Designing an antibody Fv against the C-terminal domain of RuvA

The surface this binder covers is formed by helices and their adjoining loops, with charged side chains interspersed among nonpolar ones. It belongs to the target, the C-terminal domain of the DNA helicase RuvA subunit.

Target sequence: MGRCNGCGLHSHLVIPQDDNKRYLCPVCYENEIEYNETLEAFQEALALGYSPKEALRDLEDCVESSPKALSEIRSVVKYGV

Starting Fv: VH: DVQLQESGPSLVKPSQTLSLTCSVTGDSITDGDWSWIRKFPGNRLEYMGYVDYDGNTYYNPSLKSRISITRDTSKNQYYLDLNSVTTEDTATYYCANRRRHYWGQGTLVTVSA VL: DIVLTQSPATLSVTPGNSVSLSCRASQSIGASAHWYQQKSHESPRLLIKYAHHLKSGIPSRFRGRGRGTRFRLSINSVETEDFGMYFCQQEGETSSTFGGGTKLEIK

Computed backbone of the complex, before any changes:
């Protein structure tokens, strides 16, 4: 039983992160994986020569893309940051 | 909906040029990268090359001396020419959108004397 | 040149069982591995992009994992429509490479 650093709730299982500096429940753990994988896929597409708009479209056409990561990527595509 | 359709001869003699057309509907060929891929007997796939949205071409090094990919934007078509074919060029040829992964139905080309 | 080696070459399975297909790259390709299915008399169909990202419309029983040089496609509870060829693909900036394929067939 531990406290999740992601959602703040207690969970029967928490997964250590960052050399035991924080802990996540399974739901927050999966969300963080999806976030990082979505950002990584965006960077891989850019490295392959996709435009930012093409890379975003590609990820929006996939299940399991992180909504949080997509929102941040949309901001980058729209405002060029 | 994007659709790709290969067309051309199904039989080509050795030493001739294999010429295929891909007709694209539902998208402009100036808005993507367009590939040719072939599948040999025995289910091996080979990426042949592509033409990008600006009309630049990129070829598999193993084919570079024999391959030409061109396009006609007014017809929304792109083309494969493969020179000096041999029986080893017998395959099913596919056109495809490189990044959206839409494939045509494929056309079998047999190279035989 | 990057070589993709798929194993096994043929995998016989009874519907309802789960399977895992392997793809190994000759050098690290990060997460730039994609998976295709080709059923008899059909064109290849993209299942998974960037090793992990399931294409919209593909059943959730398909799952991709891997990074670097080792990649796997899992099919949980194989259905009769899943039989056919499976290919991994390495996407490069100017060219691409396919694995030799795995034939999934009914036992």
């Amino acid at each position: 039983m531990g406290r999740c650093n992601g959602c703040g709730l207690h969970s029967h299982l928490v997964i250590p992160q960052d050399d035991n500096k924080r802990y996540l429940c399974p739901v927050c753990y999966e969300n963080e994986i999806e976030y990082n994988e979505t950002l990584e896929a965006f960077q891989e597409a850019l490295a392959l020569g996709y435009s930012p708009k093409e890379a975003l479209r590609d990820l929006e056409d996939c299940v399991e893309s992180s909504p949080k990561a997509l929102s941040e990527i949309r901001s980058v595509v729209k405002y060029g940051v | 909906d994007v659709q790709l359709q290969e067309s051309g001869p199904s039989l080509v003699k050795p030493s001739q040029t294999l010429s295929l057309t891909c007709s694209v509907t539902g998208d402009s060929i100036t808005d993507g990268d367009w590939s040719w891929i072939r599948k040999f007997p025995g289910n091996r796939l080979e990426y042949m090359g592509y033409v990008d949205y600006d009309g630049n071409t990129y070829y598999n090094p193993s084919l570079k001396s024999r391959i030409s990919i061109t396009r006609d934007t007014s017809k929304n078509q792109y083309y494969l020419d493969l020179n000096s074919v041999t029986t080893e060029d017998t395959a099913t040829y596919y056109c495809a959108n490189r990044r959206r992964h839409y494939w045509g139905q494929g056309t079998l080309v047999t190279v035989s004397a | 040149d990057i070589v993709l080696t798929q194993s096994p070459a043929t995998l016989s399975v009874t519907p309802g069982n789960s399977v895992s297909l392997s793809c190994r790259a000759s050098q690290s390709i990060g997460a730039s591995a994609h998976w295709y299915q080709q059923k008899s008399h059909e064109s290849p169909r993209l299942l998974i992009k960037y090793a992990h990202h399931l294409k919209s419309g593909i059943p959730s029983r398909f799952r991709g994992r891997g990074r670097g040089t080792r990649f796997r496609l899992s099919i949980n509870s194989v259905e009769t429509e899943d039989f056919g060829m499976y290919f991994c693909q390495q996407e490069g900036e100017t060219s691409s490479t396919f694995g030799g394929g795995t034939k999934l067939e009914i036992k």

HC and LC mark the binder's heavy and light chains, each numbered sequentially rather than by an antibody scheme. All structures and outcomes here are computed predictions of the interface, not measurements. Each round makes replacements in the incumbent, the best design so far, and is judged against it.

Round 1 combines LC G30N in CDR-L1 with LC S56V in CDR-L2. The starting design has no reliable docked position, so neither original residue has known contacts. In silico, the pair performs on a par with the start and is dropped. LC N30 only grazes target E44, while LC V56 forms a backbone-to-backbone hydrogen bond with target D61 and rests against D61, C62 and V63. These contacts bring no evident advantage here.

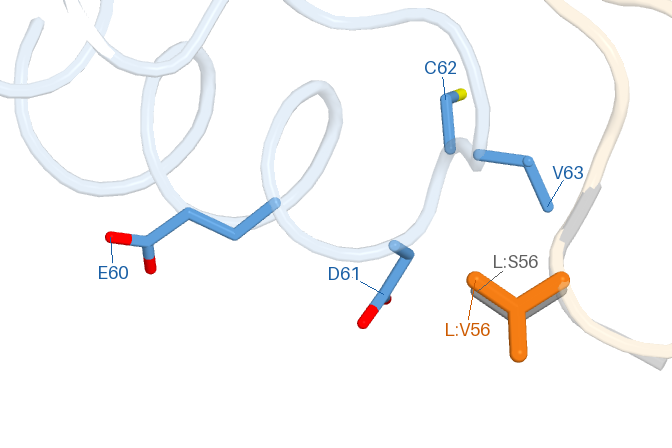
LC S56V near target E60, D61, C62 and V63, with the old side chain gray, the new one orange and target residues blue. The close-ups each come from a single predicted structure, whose polar contacts are dashed; the text counts only contacts that most of the models share.

Round 2 makes HC R99K in CDR-H3, where the arginine's contacts are likewise unknown. The variant outperforms the start in silico and becomes the incumbent. HC K99 hydrogen-bonds to the backbone of target G49, lies against target Y50 and forms a salt bridge with E54. Both residues are positive, so the gain probably reflects fit: lysine's compact amino group may suit this spot better than arginine's broad guanidinium.

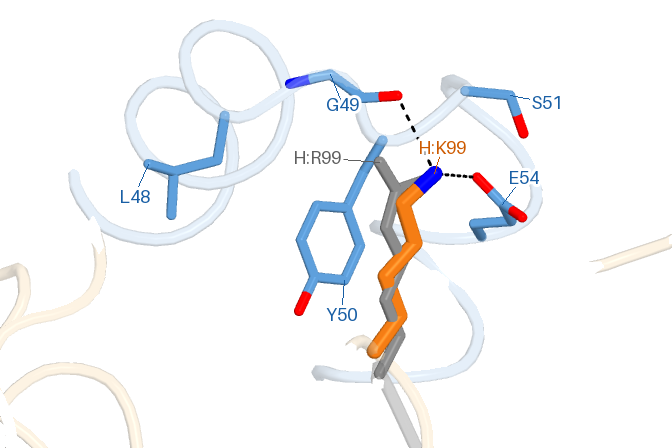
HC R99K with target L48, G49, Y50, S51 and E54.

Round 3 tests LC E93L in CDR-L3, where the glutamate leans on target L48. Leucine outperforms it in silico and is carried forward. The partner is still L48, but it now meets a nonpolar side chain, and a negative charge has left the vicinity of an acidic target. Either could explain the gain. Elsewhere, HC K99 adds a backbone hydrogen bond to target Y50 and LC K55 a salt bridge with target D58, while LC E91 loses its hydrogen bond to target Y50.

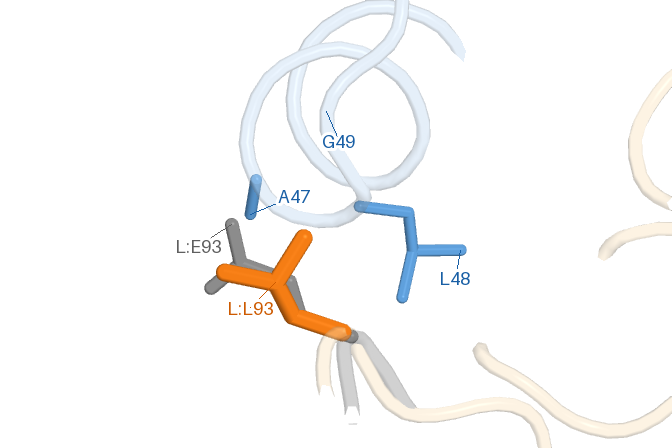
LC E93L with target A47, L48 and G49.

Round 4 introduces LC S56H. The serine touches target D61, bonding to its backbone through both main chain and side chain. The result in silico is a tie, and serine stays. Histidine retains only the link between backbones, which suggests that the serine hydroxyl contributes little.

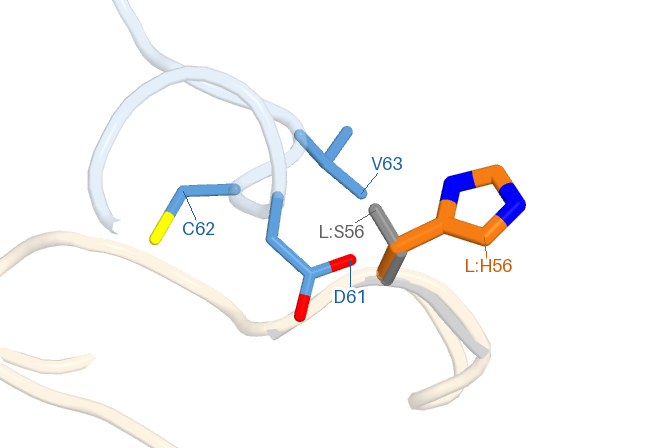
LC S56H with target D61, C62 and V63.

Round 5 makes LC K55N, replacing a CDR-L2 lysine that forms salt bridges with target D58 and D61. The variant matches the incumbent in silico and is not kept. Asparagine merely brushes target D61 and V63, and several nearby hydrogen bonds disappear. However, HC H101 now bonds to target D58, and LC K49 reaches the D58 backbone and C62. This rearrangement may offset the lost salt bridges.

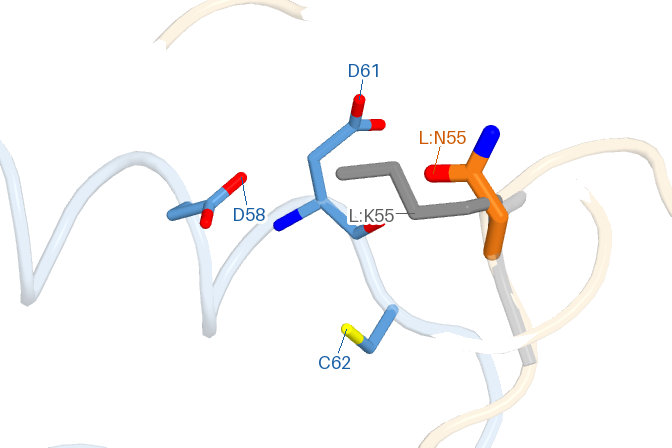
LC K55N with target D58, D61 and C62.

Round 6 tries LC A31L in CDR-L1. The alanine sits against target E40, and its backbone hydrogen-bonds to target E44. Performance in silico is essentially unchanged, so alanine remains. Leucine keeps the E40 contact but loses the bond to E44. Other contacts trade places, with LC S32 now meeting E44 and LC H52 bonding to target E37. Extra nonpolar bulk seems to offer little among these glutamates.

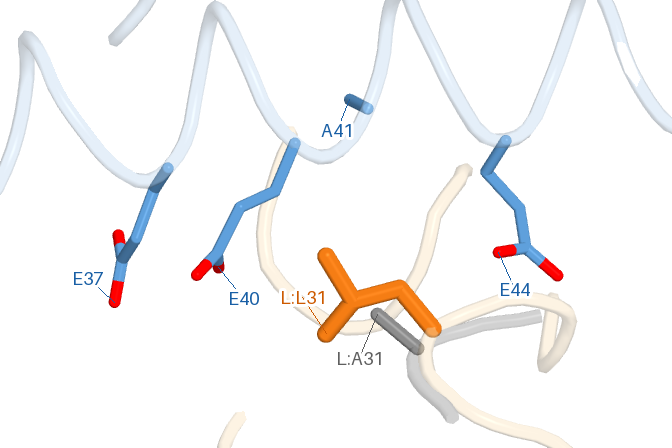
LC A31L with target E37, E40, A41 and E44.

Round 7 pairs LC H53L with LC K55R in CDR-L2. The histidine touches target E37 and C62, and the lysine bridges to target D58 and D61. Together the replacements outperform the incumbent in silico, and both are adopted. LC L53 contacts only C62, a reasonable nonpolar partner. LC R55 preserves the salt bridges, adds a hydrogen bond to the D58 backbone and lies along D61 and C62, as a guanidinium group with its several donors can. Both changes are plausible contributors, and this round cannot divide the credit.

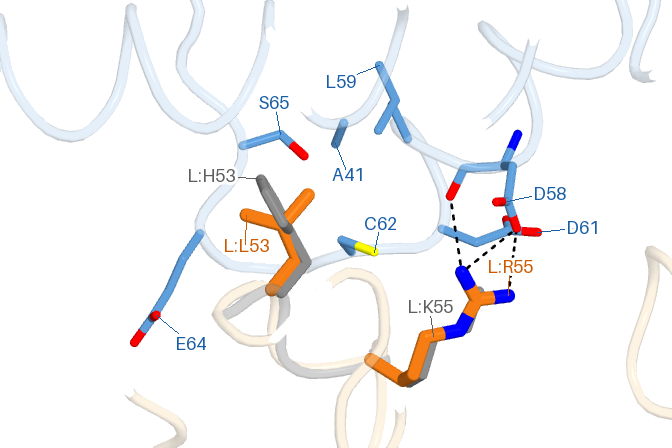
LC H53L and K55R with target A41, D58, L59, D61, C62, E64 and S65.

Round 8 makes HC K99I. The lysine bonds to the backbone of target G49, touches target Y50 and pairs with E54. In silico, isoleucine underperforms by a wide margin and is rejected. It keeps only the contact with target Y50, although LC E91 regains its bond to that residue. A hydrocarbon side chain can supply neither the hydrogen bond nor the salt bridge, the likely reason for the drop.

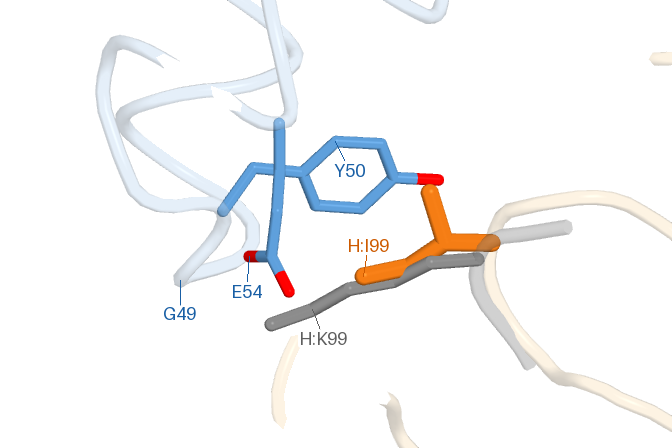
HC K99I with target G49, Y50 and E54.

Round 9 tests HC K99L, replacing the same lysine and its contacts with target G49, Y50 and E54. This variant also underperforms heavily in silico, and lysine stays. Leucine touches target Y50 and bonds to it through the backbone, but engages neither G49 nor E54. Since two differently branched side chains fare alike, the missing amino group probably matters more than shape.

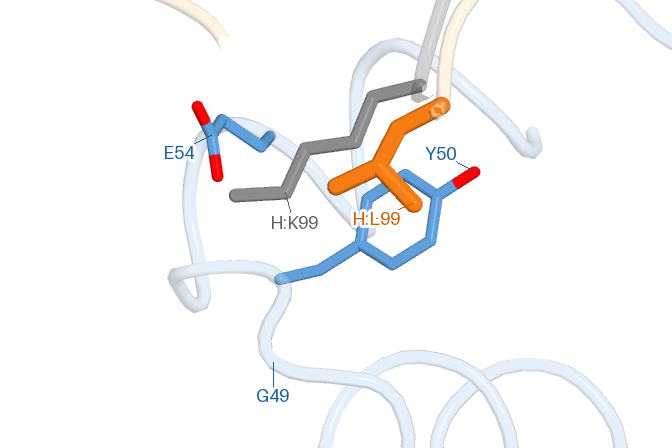
HC K99L with target G49, Y50 and E54.

Round 10 makes LC L53I, where leucine rests on target C62. The isomer underperforms in silico and is discarded. Isoleucine touches both C62 and target E37, while LC L54 gains contact with target V63. These added contacts do not explain the decline, though branching close to the backbone may suit the loop less well.

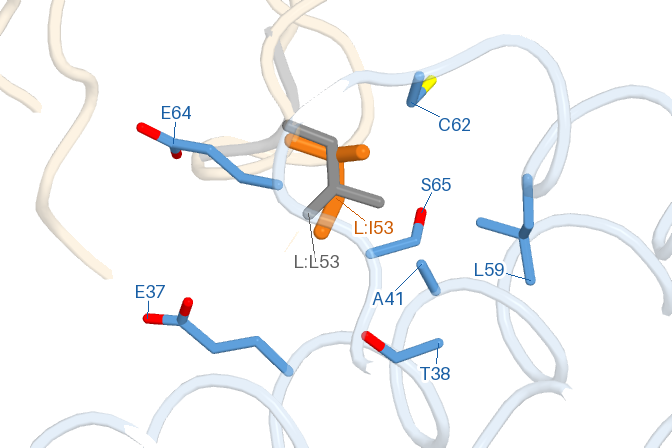
LC L53I with target E37, T38, A41, L59, C62, E64 and S65.

Round 11 combines LC K49P in the framework with LC Y50L in CDR-L2. The lysine hydrogen-bonds to target Y50 and forms a salt bridge with target D58. The binder's tyrosine spreads across target A41, E44, A45, D58 and L59 and hydrogen-bonds to D58. The pair severely underperforms in silico and is abandoned. No reliable docked position remains. Proline removes a charge and constrains the backbone, while leucine removes a ring and a hydroxyl, so either could be responsible.

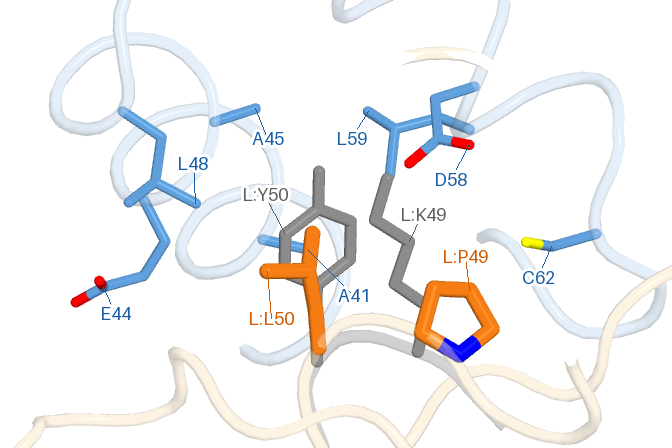
LC K49P and Y50L with target A41, E44, A45, L48, D58, L59 and C62.

Round 12 introduces LC L54Y in CDR-L2. The leucine touches target E64, and its backbone bonds to that of target V63. Tyrosine underperforms sharply in silico, so leucine is retained. The new residue keeps those contacts, but neighboring LC R55 loses its bond to the target D58 backbone, its D61 salt bridge and its contact with C62. The large ring may shift the loop at its neighbor's expense.

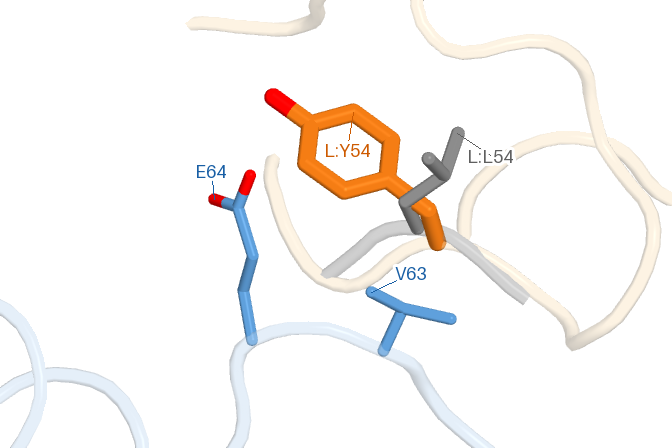
LC L54Y with target V63 and E64.

Round 13 tries LC L54V, replacing the same leucine beside target V63 and E64. Valine draws level with the incumbent in silico and is not adopted. It keeps the backbone bond to V63 and gives up E64, while LC L53 picks up target A41. This position apparently tolerates a smaller side chain more readily than a larger one.

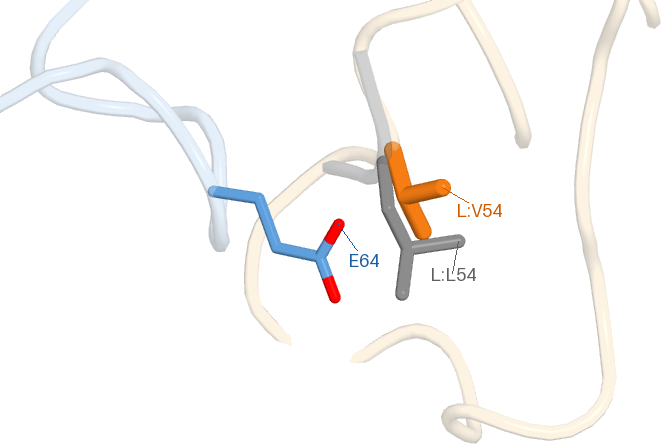
LC L54V with target E64.

Round 14 joins HC H101M in CDR-H3 with LC Y50L. The histidine only skims target Y50 and D58, whereas the LC tyrosine covers target A41, E44, A45, D58 and L59. In silico, the combination underperforms badly and is set aside. Methionine makes no stable contact, LC L50 reaches only A41, and LC R55 loses its hold on the D58 backbone and C62. Losing the tyrosine is the likelier cause, given its broad footprint and round 11, but neither round isolates it.

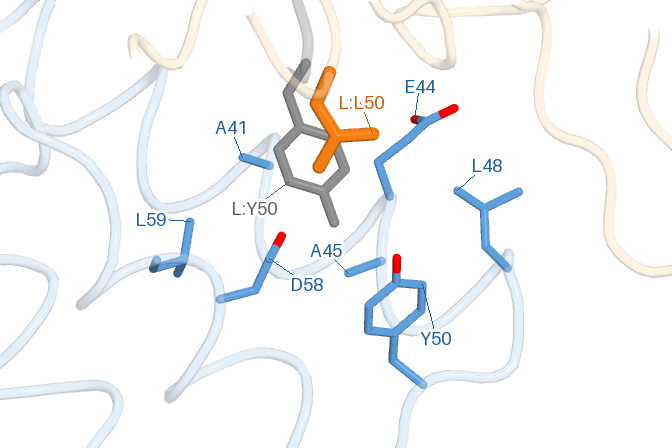
LC Y50L with target A41, E44, A45, L48, Y50, D58 and L59.

Round 15 makes HC K99H, at the lysine that engages target G49, Y50 and E54. Histidine greatly underperforms in silico and is rejected. Like isoleucine, it touches only target Y50, and the LC E91 bond to that residue returns. Polarity alone seems insufficient, since histidine is shorter than lysine and mostly uncharged at neutral pH.

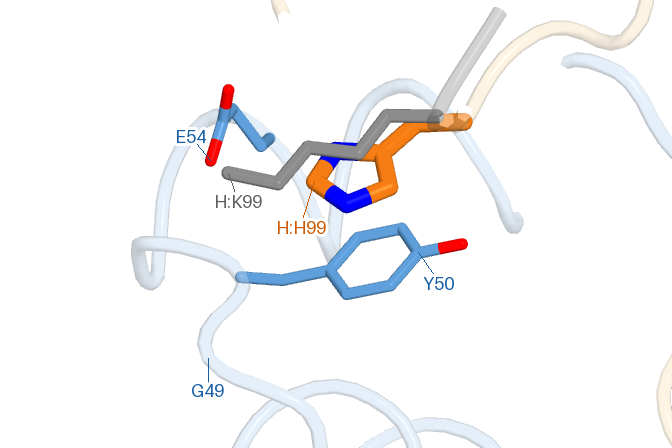
HC K99H with target G49, Y50 and E54.

Round 16 tests LC S56L, where serine hydrogen-bonds to the backbone of target D61. Leucine outperforms serine in silico, giving a new incumbent. It preserves the bond between backbones and settles against target D61, C62 and V63, nonpolar contact that histidine failed to make. Valine touched the same residues without benefit in round 1, but alongside another replacement and in the starting design. The gain may therefore depend on leucine's longer reach or on the changes already adopted.

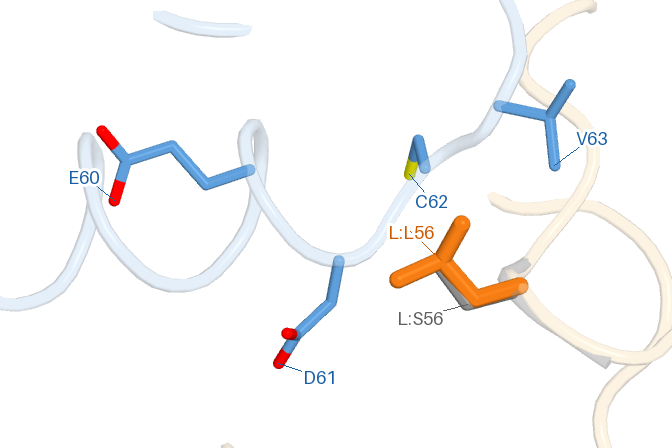
LC S56L with target E60, D61, C62 and V63.

Round 17 makes LC A31Y, at the alanine that touches target E40 and bonds through its backbone to E44. The variant underperforms in silico, leaving alanine in place. Tyrosine contacts E40 and hydrogen-bonds to it, but the E44 bond disappears, as does the salt bridge between framework LC R67 and E40. Leucine lost the E44 bond without penalty, so displacing the arginine is the more likely cost.

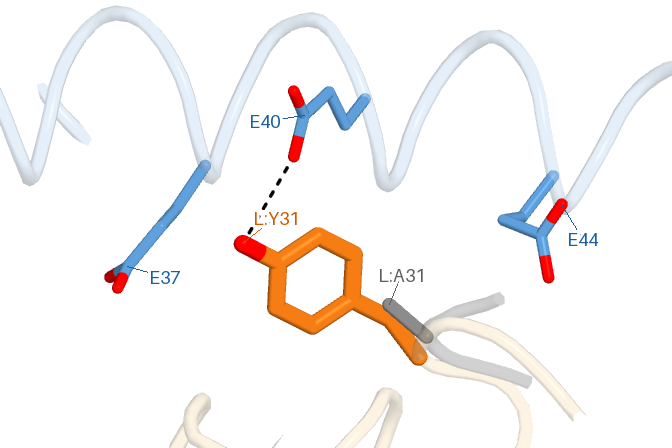
LC A31Y with target E37, E40 and E44.

Round 18 tries LC L53N, replacing the leucine that lies on target C62. In silico, asparagine underperforms and is dropped. It still touches C62, but a polar amide is probably a poorer partner for cysteine. Because isoleucine also fell short, leucine's shape may count as well as its nonpolar character.

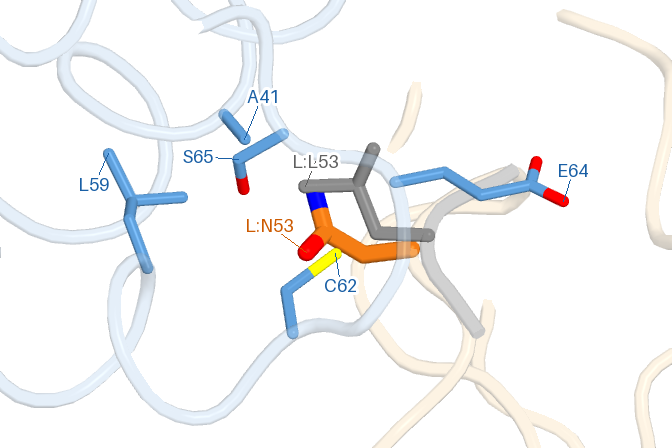
LC L53N with target A41, L59, C62, E64 and S65.

The best design overall is the incumbent from round 16, carrying HC R99K and LC E93L, H53L, K55R and S56L. It far outperforms the start in silico, although its interface is predicted with only moderate confidence and real binding remains unknown.

Final Fv: VH: DVQLQESGPSLVKPSQTLSLTCSVTGDSITDGDWSWIRKFPGNRLEYMGYVDYDGNTYYNPSLKSRISITRDTSKNQYYLDLNSVTTEDTATYYCANRKRHYWGQGTLVTVSA VL: DIVLTQSPATLSVTPGNSVSLSCRASQSIGASAHWYQQKSHESPRLLIKYAHLLRLGIPSRFRGRGRGTRFRLSINSVETEDFGMYFCQQEGLTSSTFGGGTKLEIK

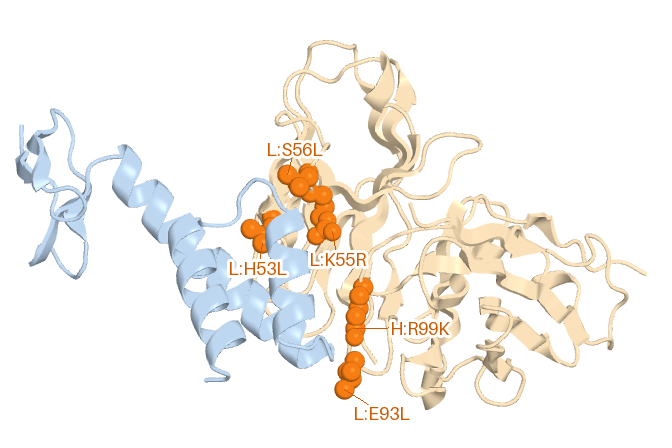
The final complex, with the target pale blue, the binder pale orange and side chains that differ from the start as orange spheres.

The predictions favor a binder that meets this target's acidic residues with long, positive side chains. The clearest case is lysine at HC 99, which reaches target E54 and the G49 backbone. LC K49 and R55 engage target D58, with R55 also reaching D61, although losing the charge at LC 55 was tolerated in an earlier design. LC R67 pairs with target E40. Between these charges, LC Y50 lies across the helical surface and appears worth preserving.

The target's nonpolar spots favor leucine: at LC 93 against target L48, at LC 53 against C62, and at LC 56 against C62 and V63. The backbones of LC 54 and 56 fasten CDR-L2 to target V63 and D61, and either leucine or valine serves at LC 54. The predictions argue against uncharged residues at HC 99, isoleucine or asparagine at LC 53, and tyrosine at LC 31 or 54, where a large ring appears to cost a nearby arginine its salt bridge.